Changing a nanobody against a DUF5753 domain-containing protein

The target is a DUF5753 domain-containing protein from Actinomadura; the sequence shown may be one domain of it.

Target sequence: MGPRQRIYADLESGAASIREYNQFTIPGTLQTPGLIRFMIEMARNEGAIDFIPDRLLEARIRRQEHALGPHGPRYEAILDEVVIRRPTAPSRVVLDQLRYLIETALTHPRVTVLVLPVEADFTGRLLPKSAFSLYTFPDPADPPMAVVDTVSTDIIHTEREEVMRYNQRHEHLRQAALSGAASIGLLTDAADRLENRIGRFP

Starting nanobody, numbered sequentially along the chain: QVQLQESGGGLVQAGGSLRLSCAVSGITFSKYHMYWYRQAPGKQRELVAIIARVGTTNYADSAKGRFTISRDNTKNTVYLQMDNLKPEDTAVYYCNARTIFSSYWGQGTQVTVSS

Predicted complex (target, then binder):
Amino acid sequence: MGPRQRIYADLESGAASIREYNQFTIPGTLQTPGLIRFMIEMARNEGAIDFIPDRLLEARIRRQEHALGPHGPRYEAILDEVVIRRPTAPSRVVLDQLRYLIETALTHPRVTVLVLPVEADFTGRLLPKSAFSLYTFPDPADPPMAVVDTVSTDIIHTEREEVMRYNQRHEHLRQAALSGAASIGLLTDAADRLENRIGRFP
Amino acid sequence: QVQLQESGGGLVQAGGSLRLSCAVSGITFSKYHMYWYRQAPGKQRELVAIIARVGTTNYADSAKGRFTISRDNTKNTVYLQMDNLKPEDTAVYYCNARTIFSSYWGQGTQVTVSS
Repeated sequence: MGPRQRIYADLESGAASIREYNQFTIPGTLQTPGLIRFMIEMARNEGAIDFIPDRLLEARIRRQEHALGPHGPRYEAILDEVVIRRPTAPSRVVLDQLRYLIETALTHPRVTVLVLPVEADFTGRLLPKSAFSLYTFPDPADPPMAVVDTVSTDIIHTEREEVMRYNQRHEHLRQAALSGAASIGLLTDAADRLENRIGRFP
Repeated sequence: QVQLQESGGGLVQAGGSLRLSCAVSGITFSKYHMYWYRQAPGKQRELVAIIARVGTTNYADSAKGRFTISRDNTKNTVYLQMDNLKPEDTAVYYCNARTIFSSYWGQGTQVTVSS
């Protein structure tokens, strides 16, 4: 397991809550095996990893099962609508991924999936400028953390003032996002439209 | 044959109540999430409420506090209790049964709320 994977595994296993904002990718905790496999292959083609794909996939799945299990954190993902609409993987992989998001949101009470619509009005709101994740911990003496995922390195903020800047931005995103029901409705409509396209032109 | 049959629609005065039912046959009902949608004339179909197979509920903002979705797995039926009805609730209401692999629709029941 690489250093990045160890950090995220430790945060996921120890957190009381995780709140994310995603601009282009499905959050790793919510990725299907098909999407994980596709992303691993893309990373191998770039030369970014040389691990055996099946072992990495298995490790990711076990991590997800723990995070989504009965002792996992409260988990809230705000997905930019672009994450839903822009094709970044083969259509069948995307369809299975959308269906998994809907299923998880409906069957896991500690998991919330919200969509930030393209038309969300950010006039007077703080702009996020990046995807990011916020972690809180069970012991109140353990300060919250913010993690910013970039192409090459992750930026980890543990200083209260920096974490508060991300926390405030997440709150603005949450206020602009669709409700839980409307988010599920958008995901369902997207999945239906995609399924109809595949069925007509396999 | 899968069949979804909505009932309980009709004409009601503003402030009144209706209870919609959707009887389902031809599937293992307990494995399905159940959705209620509505479509008013000239408008797009919109989600009203969901009850997951595990019993968790989700409501559109227009429905929160006034509508209650419920299910009875022994009767293979989903319900939508609609209270404090408003003219804006006038629409054809559809039930929809979904799993990760399948989706089935009823034919709808008309709800008309007079002012």

Every structure and every outcome below is computed, not measured, and no laboratory affinity data support them.

1. Design 1 carries I50L/V54L/Y59L, three CDR2 mutations in the binder. It is predicted to destabilize the complex strongly, so the starting design stays the running best. Binder Leu50 still rests against target Leu106 and Ile184, as Ile50 did, and Leu59 keeps only the slight touch on Ala181 that Tyr59 had. The losses lie elsewhere: Leu54 drops Val54's contact with target Thr107, and binder Tyr35 loses its hydrogen bond to Thr188. Leucine's different shape may suit position 54 poorly, though the three mutations are not separated.

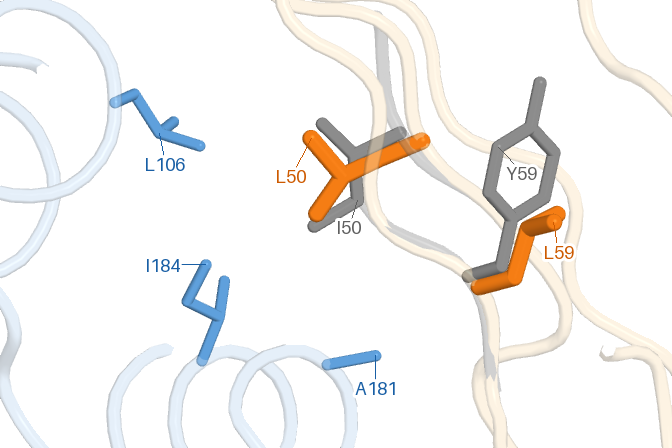
I50L and Y59L near target Leu106, Ala181 and Ile184, with the old side chains gray, the new ones orange and the target's residues blue. The close-ups each come from a single predicted structure, whose polar contacts are dashed; the description keeps to bonds found in a majority of the models.

2. Design 2 makes I50F/A52V/Y59L, again in CDR2. Computed binding goes down sharply, and the starting design remains the running best. In that design, binder Ile50 touches target Leu106 and Ile184, Ala52 touches Leu106, and Tyr59 grazes Ala181. The model does not place the mutant reliably, so its new contacts cannot be read. Phe50 and Val52 are both larger than the residues they replace, and crowding is a possible reason.

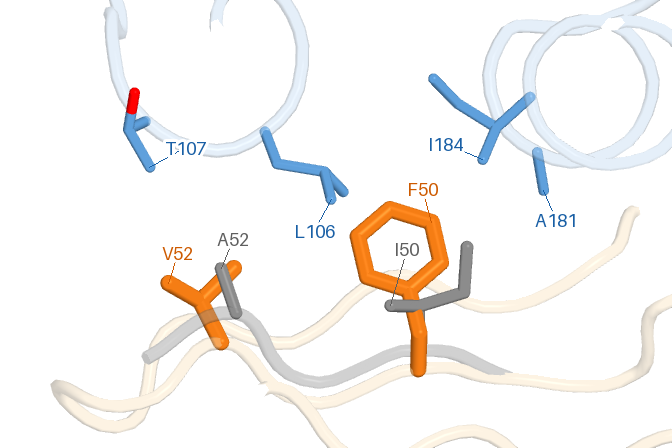
I50F and A52V beside target Leu106, Thr107, Ala181 and Ile184.

3. Design 3 combines V54I in CDR2 with I100R in CDR3. It is a better predicted binder and becomes the running best. Ile54 keeps Val54's contact with target Thr107. At position 100, the isoleucine lies against target Arg99 and hydrogen-bonds to it through its own backbone; Arg100 keeps both contacts, reaches Tyr100 as well, and forms a salt bridge with Asp96. That new pairing of opposite charges probably helps, but V54I may contribute too.

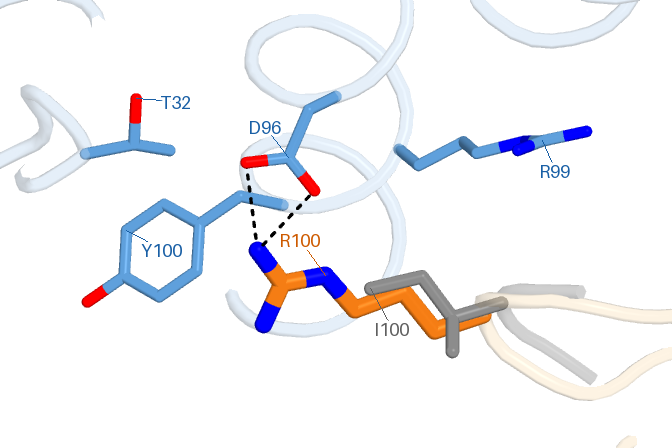
I100R near target Thr32, Asp96, Arg99 and Tyr100.

4. Design 4 takes the running best and adds I50V/Y59F in CDR2. This is predicted to diminish binding, and design 3 stays the running best. Val50 holds on to target Leu106 but no longer reaches Ile184, while Phe59 only grazes Ser179 and Ala181. Nearby binder residues partly fill in: Leu47 now meets Ile184 and Gly185, and Asn58 meets Ile184. Valine is smaller than isoleucine, so the direct loss at position 50 may outweigh these gains.

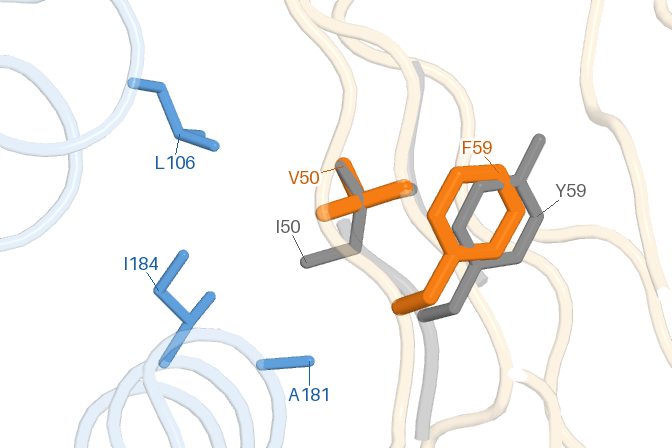
I50V and Y59F near target Leu106, Ala181 and Ile184.

5. Design 5 tests A52L/N58I in CDR2 with R100E in CDR3. It is a much poorer predicted binder, and design 3 is kept. Before the change, binder Ala52 touches target Leu106, Asn58 touches Ala181, and Arg100 pairs with Asp96. The mutant has no dependable modelled pose, so what replaces these contacts is unknown. One likely problem is charge: Glu100 is negative, like the target's Asp96. The other two mutations could also be to blame.

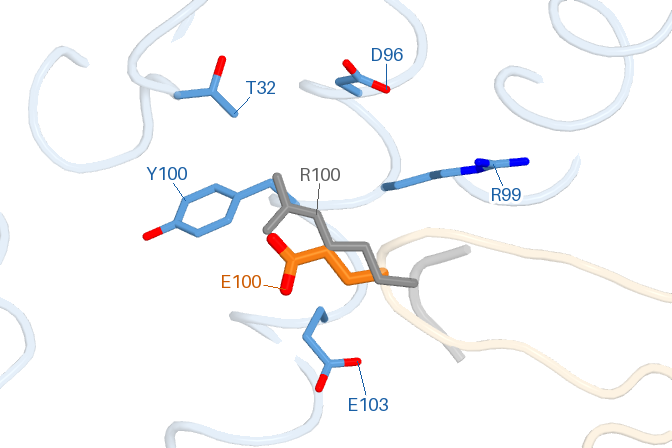
R100E near target Thr32, Asp96, Arg99, Tyr100 and Glu103.

6. Design 6 brings together N58F in CDR2 and F101Y/S102R in CDR3. It is predicted to boost binding and takes over as the running best. Asn58 touches only target Ala181, whereas Phe58 covers Leu106, Ala181 and Ile184. Phe101 has just a slight contact with Asp96; Tyr101 hydrogen-bonds to that residue and also lies against Arg99. Arg102, like Ser102 before it, has no lasting target contact. The larger nonpolar side chain at 58 and the added hydroxyl at 101 both offer plausible reasons, but their shares are not separated.

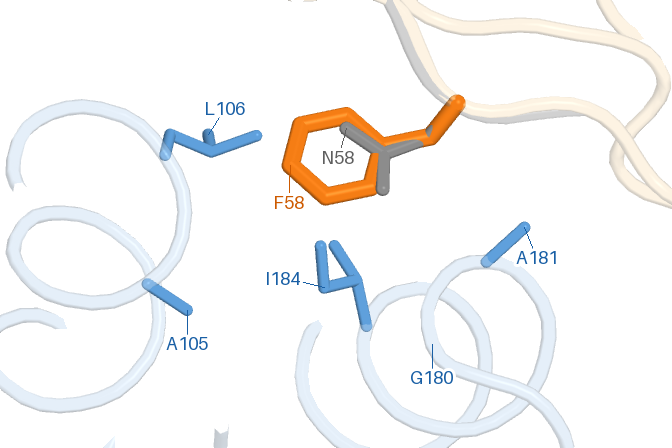
N58F near target Ala105, Leu106, Gly180, Ala181 and Ile184.

7. Design 7 applies F58N/R100I to the running best, returning both positions to their starting residues. Computed binding goes down, and design 6 stands. Asn58 retreats to target Ala181 alone. Ile100 keeps its contact with Arg99 and its backbone hydrogen bond there, but gives up the salt bridge with Asp96 and the contact with Tyr100. Binder Tyr101 also loses its hydrogen bond to Asp96, and Tyr35 its contact with Thr188, while Leu47 gains Ala181. Losing both nonpolar coverage and a charge pair probably costs more than Leu47 returns.

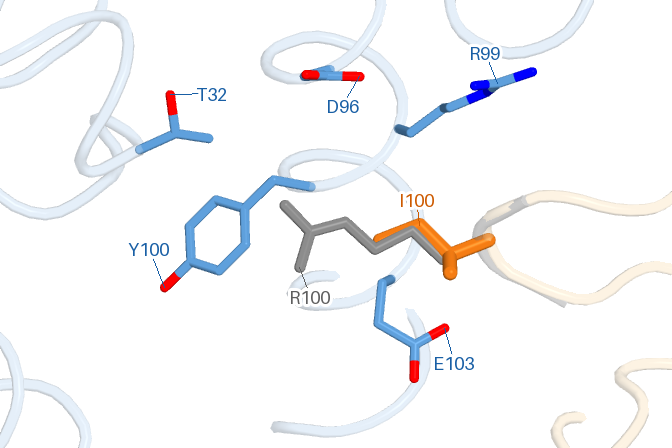
R100I near target Thr32, Asp96, Arg99, Tyr100 and Glu103.

8. Design 8 introduces I50Y/A52V in CDR2 and Y101F in CDR3. It is predicted to destabilize the complex severely, leaving design 6 as the running best. The original binder side chains meet target Leu106 and Ile184 from position 50, Leu106 from 52, and Asp96 and Arg99 from 101. No trustworthy pose emerges for the mutant, so these contacts cannot be followed. Added bulk at 50 and 52 may be hard to fit, and Phe101 lacks the hydroxyl of tyrosine.

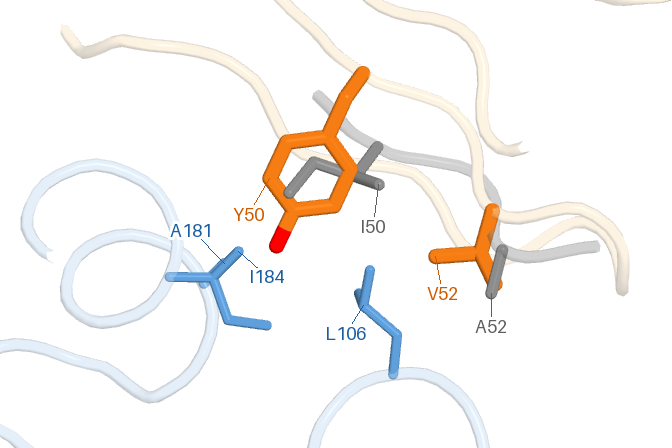
I50Y and A52V near target Leu106, Ala181 and Ile184.

9. Design 9 changes two CDR3 residues, R98Y/Y101F. It is a poorer predicted binder, and design 6 is retained. Arg98 touches target Thr188 and forms a salt bridge with Asp192. Tyr98 keeps Thr188 and gains Ile102, but it has no positive charge to pair with Asp192. Phe101 loses both the hydrogen bond to Asp96 and the contact with Arg99. The lost polar and charged interactions probably matter, though the pair does not show which mutation costs more.

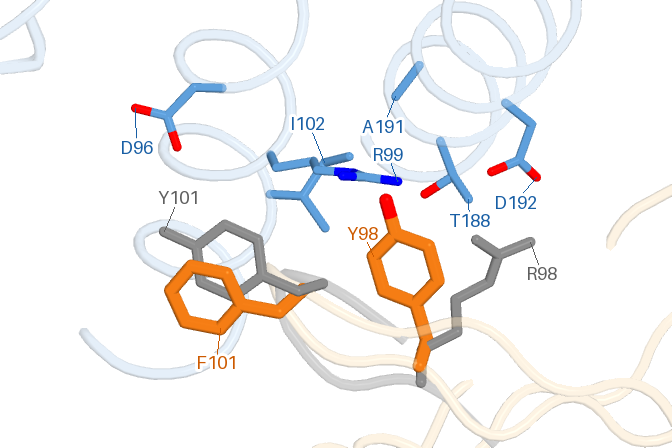
R98Y and Y101F near target Asp96, Arg99, Ile102, Thr188, Ala191 and Asp192.

10. Design 10 makes I54V/F58N/R100I, which is design 7 plus I54V. Computed binding drops sharply, further than in design 7, and design 6 stays in front. The losses at 58 and 100 repeat: less contact with target Leu106 and Ile184, and no salt bridge with Asp96. In addition, Val54 keeps Thr107 but loses Ile54's contact with Pro109. With the other two mutations shared, the comparison suggests that isoleucine's extra size helps at 54, at least in this background.

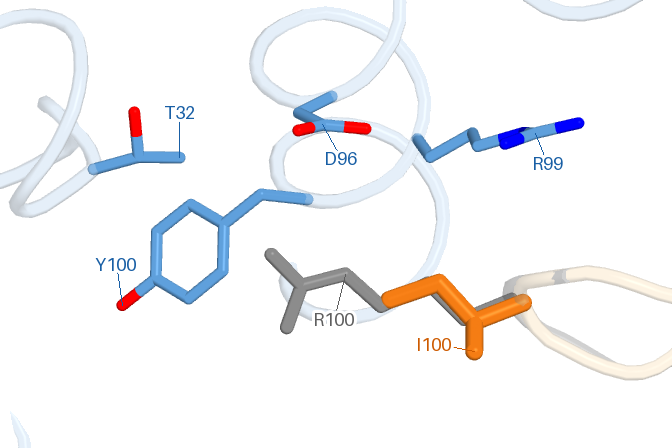
R100I near target Thr32, Asp96, Arg99 and Tyr100.

11. Design 11 carries Y35N in CDR1, F58L in CDR2 and Y101A in CDR3. It is predicted to diminish binding greatly, so design 6 is unchanged as the running best. Asn35 loses all steady contact with target Thr188. Leu58 retains Ala181 but not Leu106 or Ile184, and Ala101 leaves only a slight touch on Arg99, without the hydrogen bond to Asp96. Three aromatic side chains give way to smaller ones, a likely but shared cause.

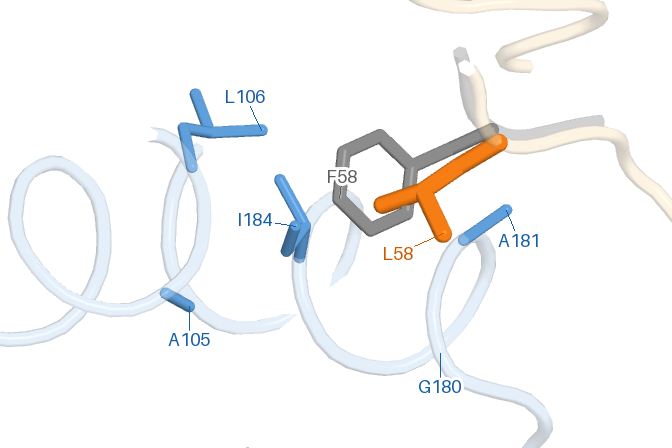
F58L near target Ala105, Leu106, Gly180, Ala181 and Ile184.

12. Design 12 tries Y35F in CDR1 with R53H/Y59V in CDR2. Computed binding is essentially unchanged, and design 6 is kept. Phe35 gives up the hydrogen bond to target Thr188 but now meets Leu106. His53 keeps Thr107 while losing Arg53's salt bridge with Glu103, and Val59 still only grazes Ala181. Elsewhere, Tyr101 loses its hydrogen bond to Asp96 and Leu47 gains Gly185. New nonpolar contacts may offset the polar losses, but the contacts alone do not settle it.

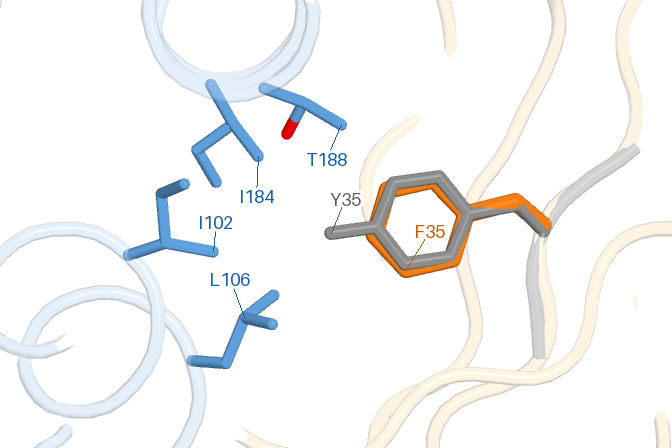
Y35F near target Ile102, Leu106, Ile184 and Thr188.

13. Design 13 pairs A52I with Y59W, both in CDR2. It is a far poorer predicted binder, and design 6 remains the running best. The mutated positions look little changed: Ile52 still touches target Leu106, and Trp59 still grazes Ala181. The damage shows nearby, where binder Tyr35 loses its hydrogen bond and contact with Thr188, and Ile54 loses Thr107. The bulkier side chains may disturb their surroundings, though which one does so is unclear.

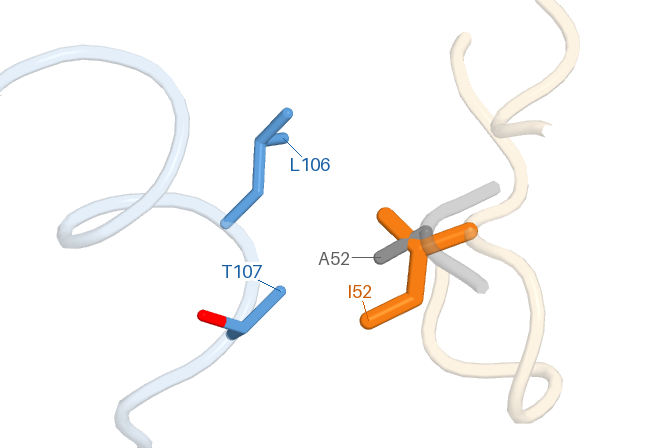
A52I near target Leu106 and Thr107.

14. Design 14 combines I50L/Y59H in CDR2 with R98M in CDR3. It is predicted to destabilize the complex strongly, and design 6 holds its place. Leu50 and His59 keep the contacts of the residues they replace. Met98 still touches target Thr188 and adds Arg99, but the salt bridge with Asp192 is gone. Binder Arg100 loses its backbone hydrogen bond to Arg99, and Tyr101 loses its contacts with Asp96 and Arg99; Leu47 gains Gly185. Methionine's lack of charge is a probable part of the cost.

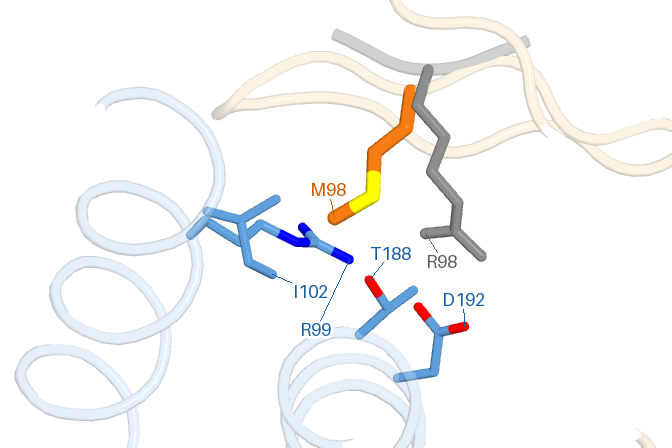
R98M near target Arg99, Ile102, Thr188 and Asp192.

15. Design 15 makes H33F in CDR1 and F58K in CDR2. Computed binding falls steeply, and design 6 is kept. His33 hydrogen-bonds to target Glu103 and touches Leu106, while Phe58 lies against Leu106, Ala181 and Ile184. The mutant's modelled pose is too uncertain to show what follows. Phe33 cannot supply histidine's side-chain hydrogen bond, and Lys58 puts a charge in nonpolar surroundings; either could contribute.

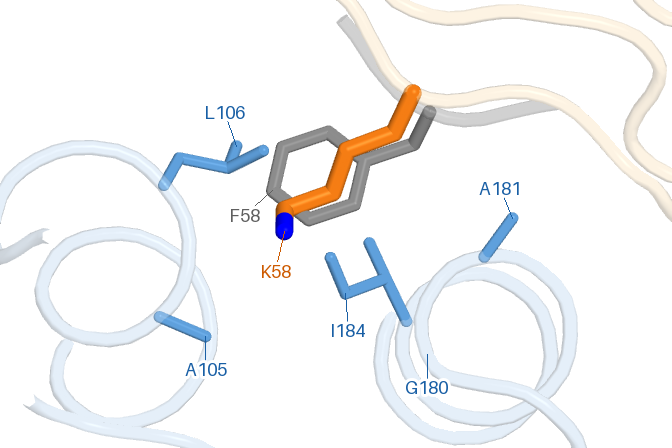
F58K near target Ala105, Leu106, Gly180, Ala181 and Ile184.

16. Design 16 places two prolines, Y35P in CDR1 and T56P in CDR2. It is a much poorer predicted binder, so design 6 stays. Pro35 loses both the hydrogen bond and the contact that Tyr35 makes with target Thr188. Pro56 keeps a faint touch on Leu106 but not on Pro109. Binder Ile54 also loses Pro109, and Tyr101 its hydrogen bond to Asp96. Proline is small and rigid, which may explain both the missing contacts and the wider disturbance.

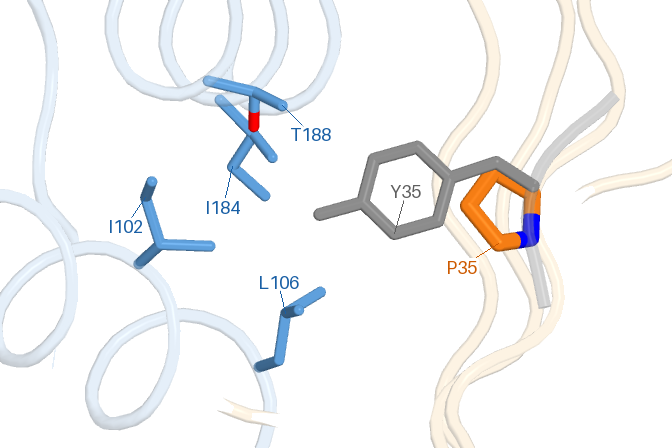
Y35P near target Ile102, Leu106, Ile184 and Thr188.

17. Design 17 changes CDR2 with R53K/T56Q. Computed binding stays about level, and design 6 remains the running best. Lys53 preserves the salt bridge with target Glu103 but loses Arg53's contact with Thr107. Gln56 makes only slight contacts, adding Ala105 to the Leu106 and Pro109 that Thr56 already grazes. Keeping the positive charge at 53 may be why so little changes.

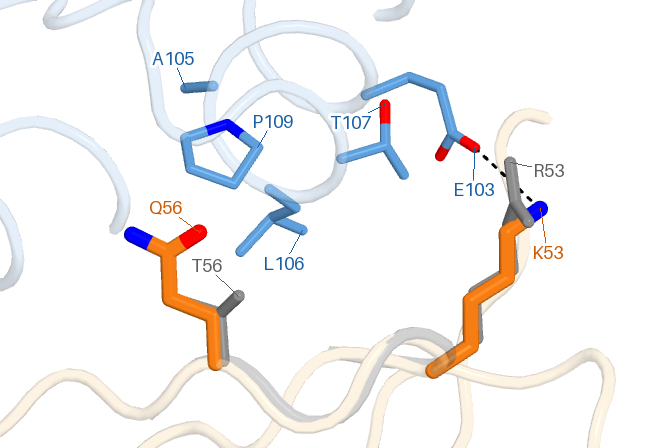
R53K and T56Q near target Glu103, Ala105, Leu106, Thr107 and Pro109.

Design 6 is the overall best, carrying V54I/N58F/I100R/F101Y/S102R relative to the start, and it is predicted to bind far better than the starting design.

Final nanobody: QVQLQESGGGLVQAGGSLRLSCAVSGITFSKYHMYWYRQAPGKQRELVAIIARIGTTFYADSAKGRFTISRDNTKNTVYLQMDNLKPEDTAVYYCNARTRYRSYWGQGTQVTVSS

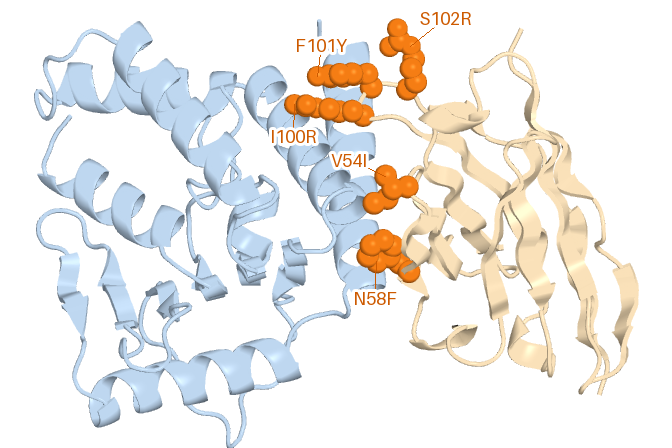
The whole final complex, with the target pale blue, the binder pale orange and the side chains that differ from the start shown as orange spheres.

What this target wants from a binder, as far as the predictions go, is a nonpolar CDR2 surface flanked by well-placed charges and hydrogen bonds. Against target Leu106 and Ile184, they favor Ile50 and a broad aromatic Phe58. Ala52 should stay small, since every larger residue tried there comes with a large loss, always alongside other mutations. Ile54 suits Thr107 and Pro109, and the comparison of designs 7 and 10 supports it over valine.

In CDR3, the predictions favor positive charge at 98, facing Asp192, and at 100, facing Asp96. Tyr101 adds a hydrogen bond to Asp96, but design 12 holds level without it, so that bond alone may not be decisive. His33 is worth keeping, though its one replacement comes with F58K and an unreliable pose.

Some positions look more tolerant. Phenylalanine at 35 and histidine or lysine at 53 appear in designs that hold level, while asparagine and proline at 35 accompany large losses. Positions 56 and 59 make only slight contacts, so they offer little obvious gain. The things to avoid are bulk at 52, negative charge at 100, loss of charge at 98, and small or charged side chains at 58. Because most mutations are tested together, these remain predicted preferences, not proven rules.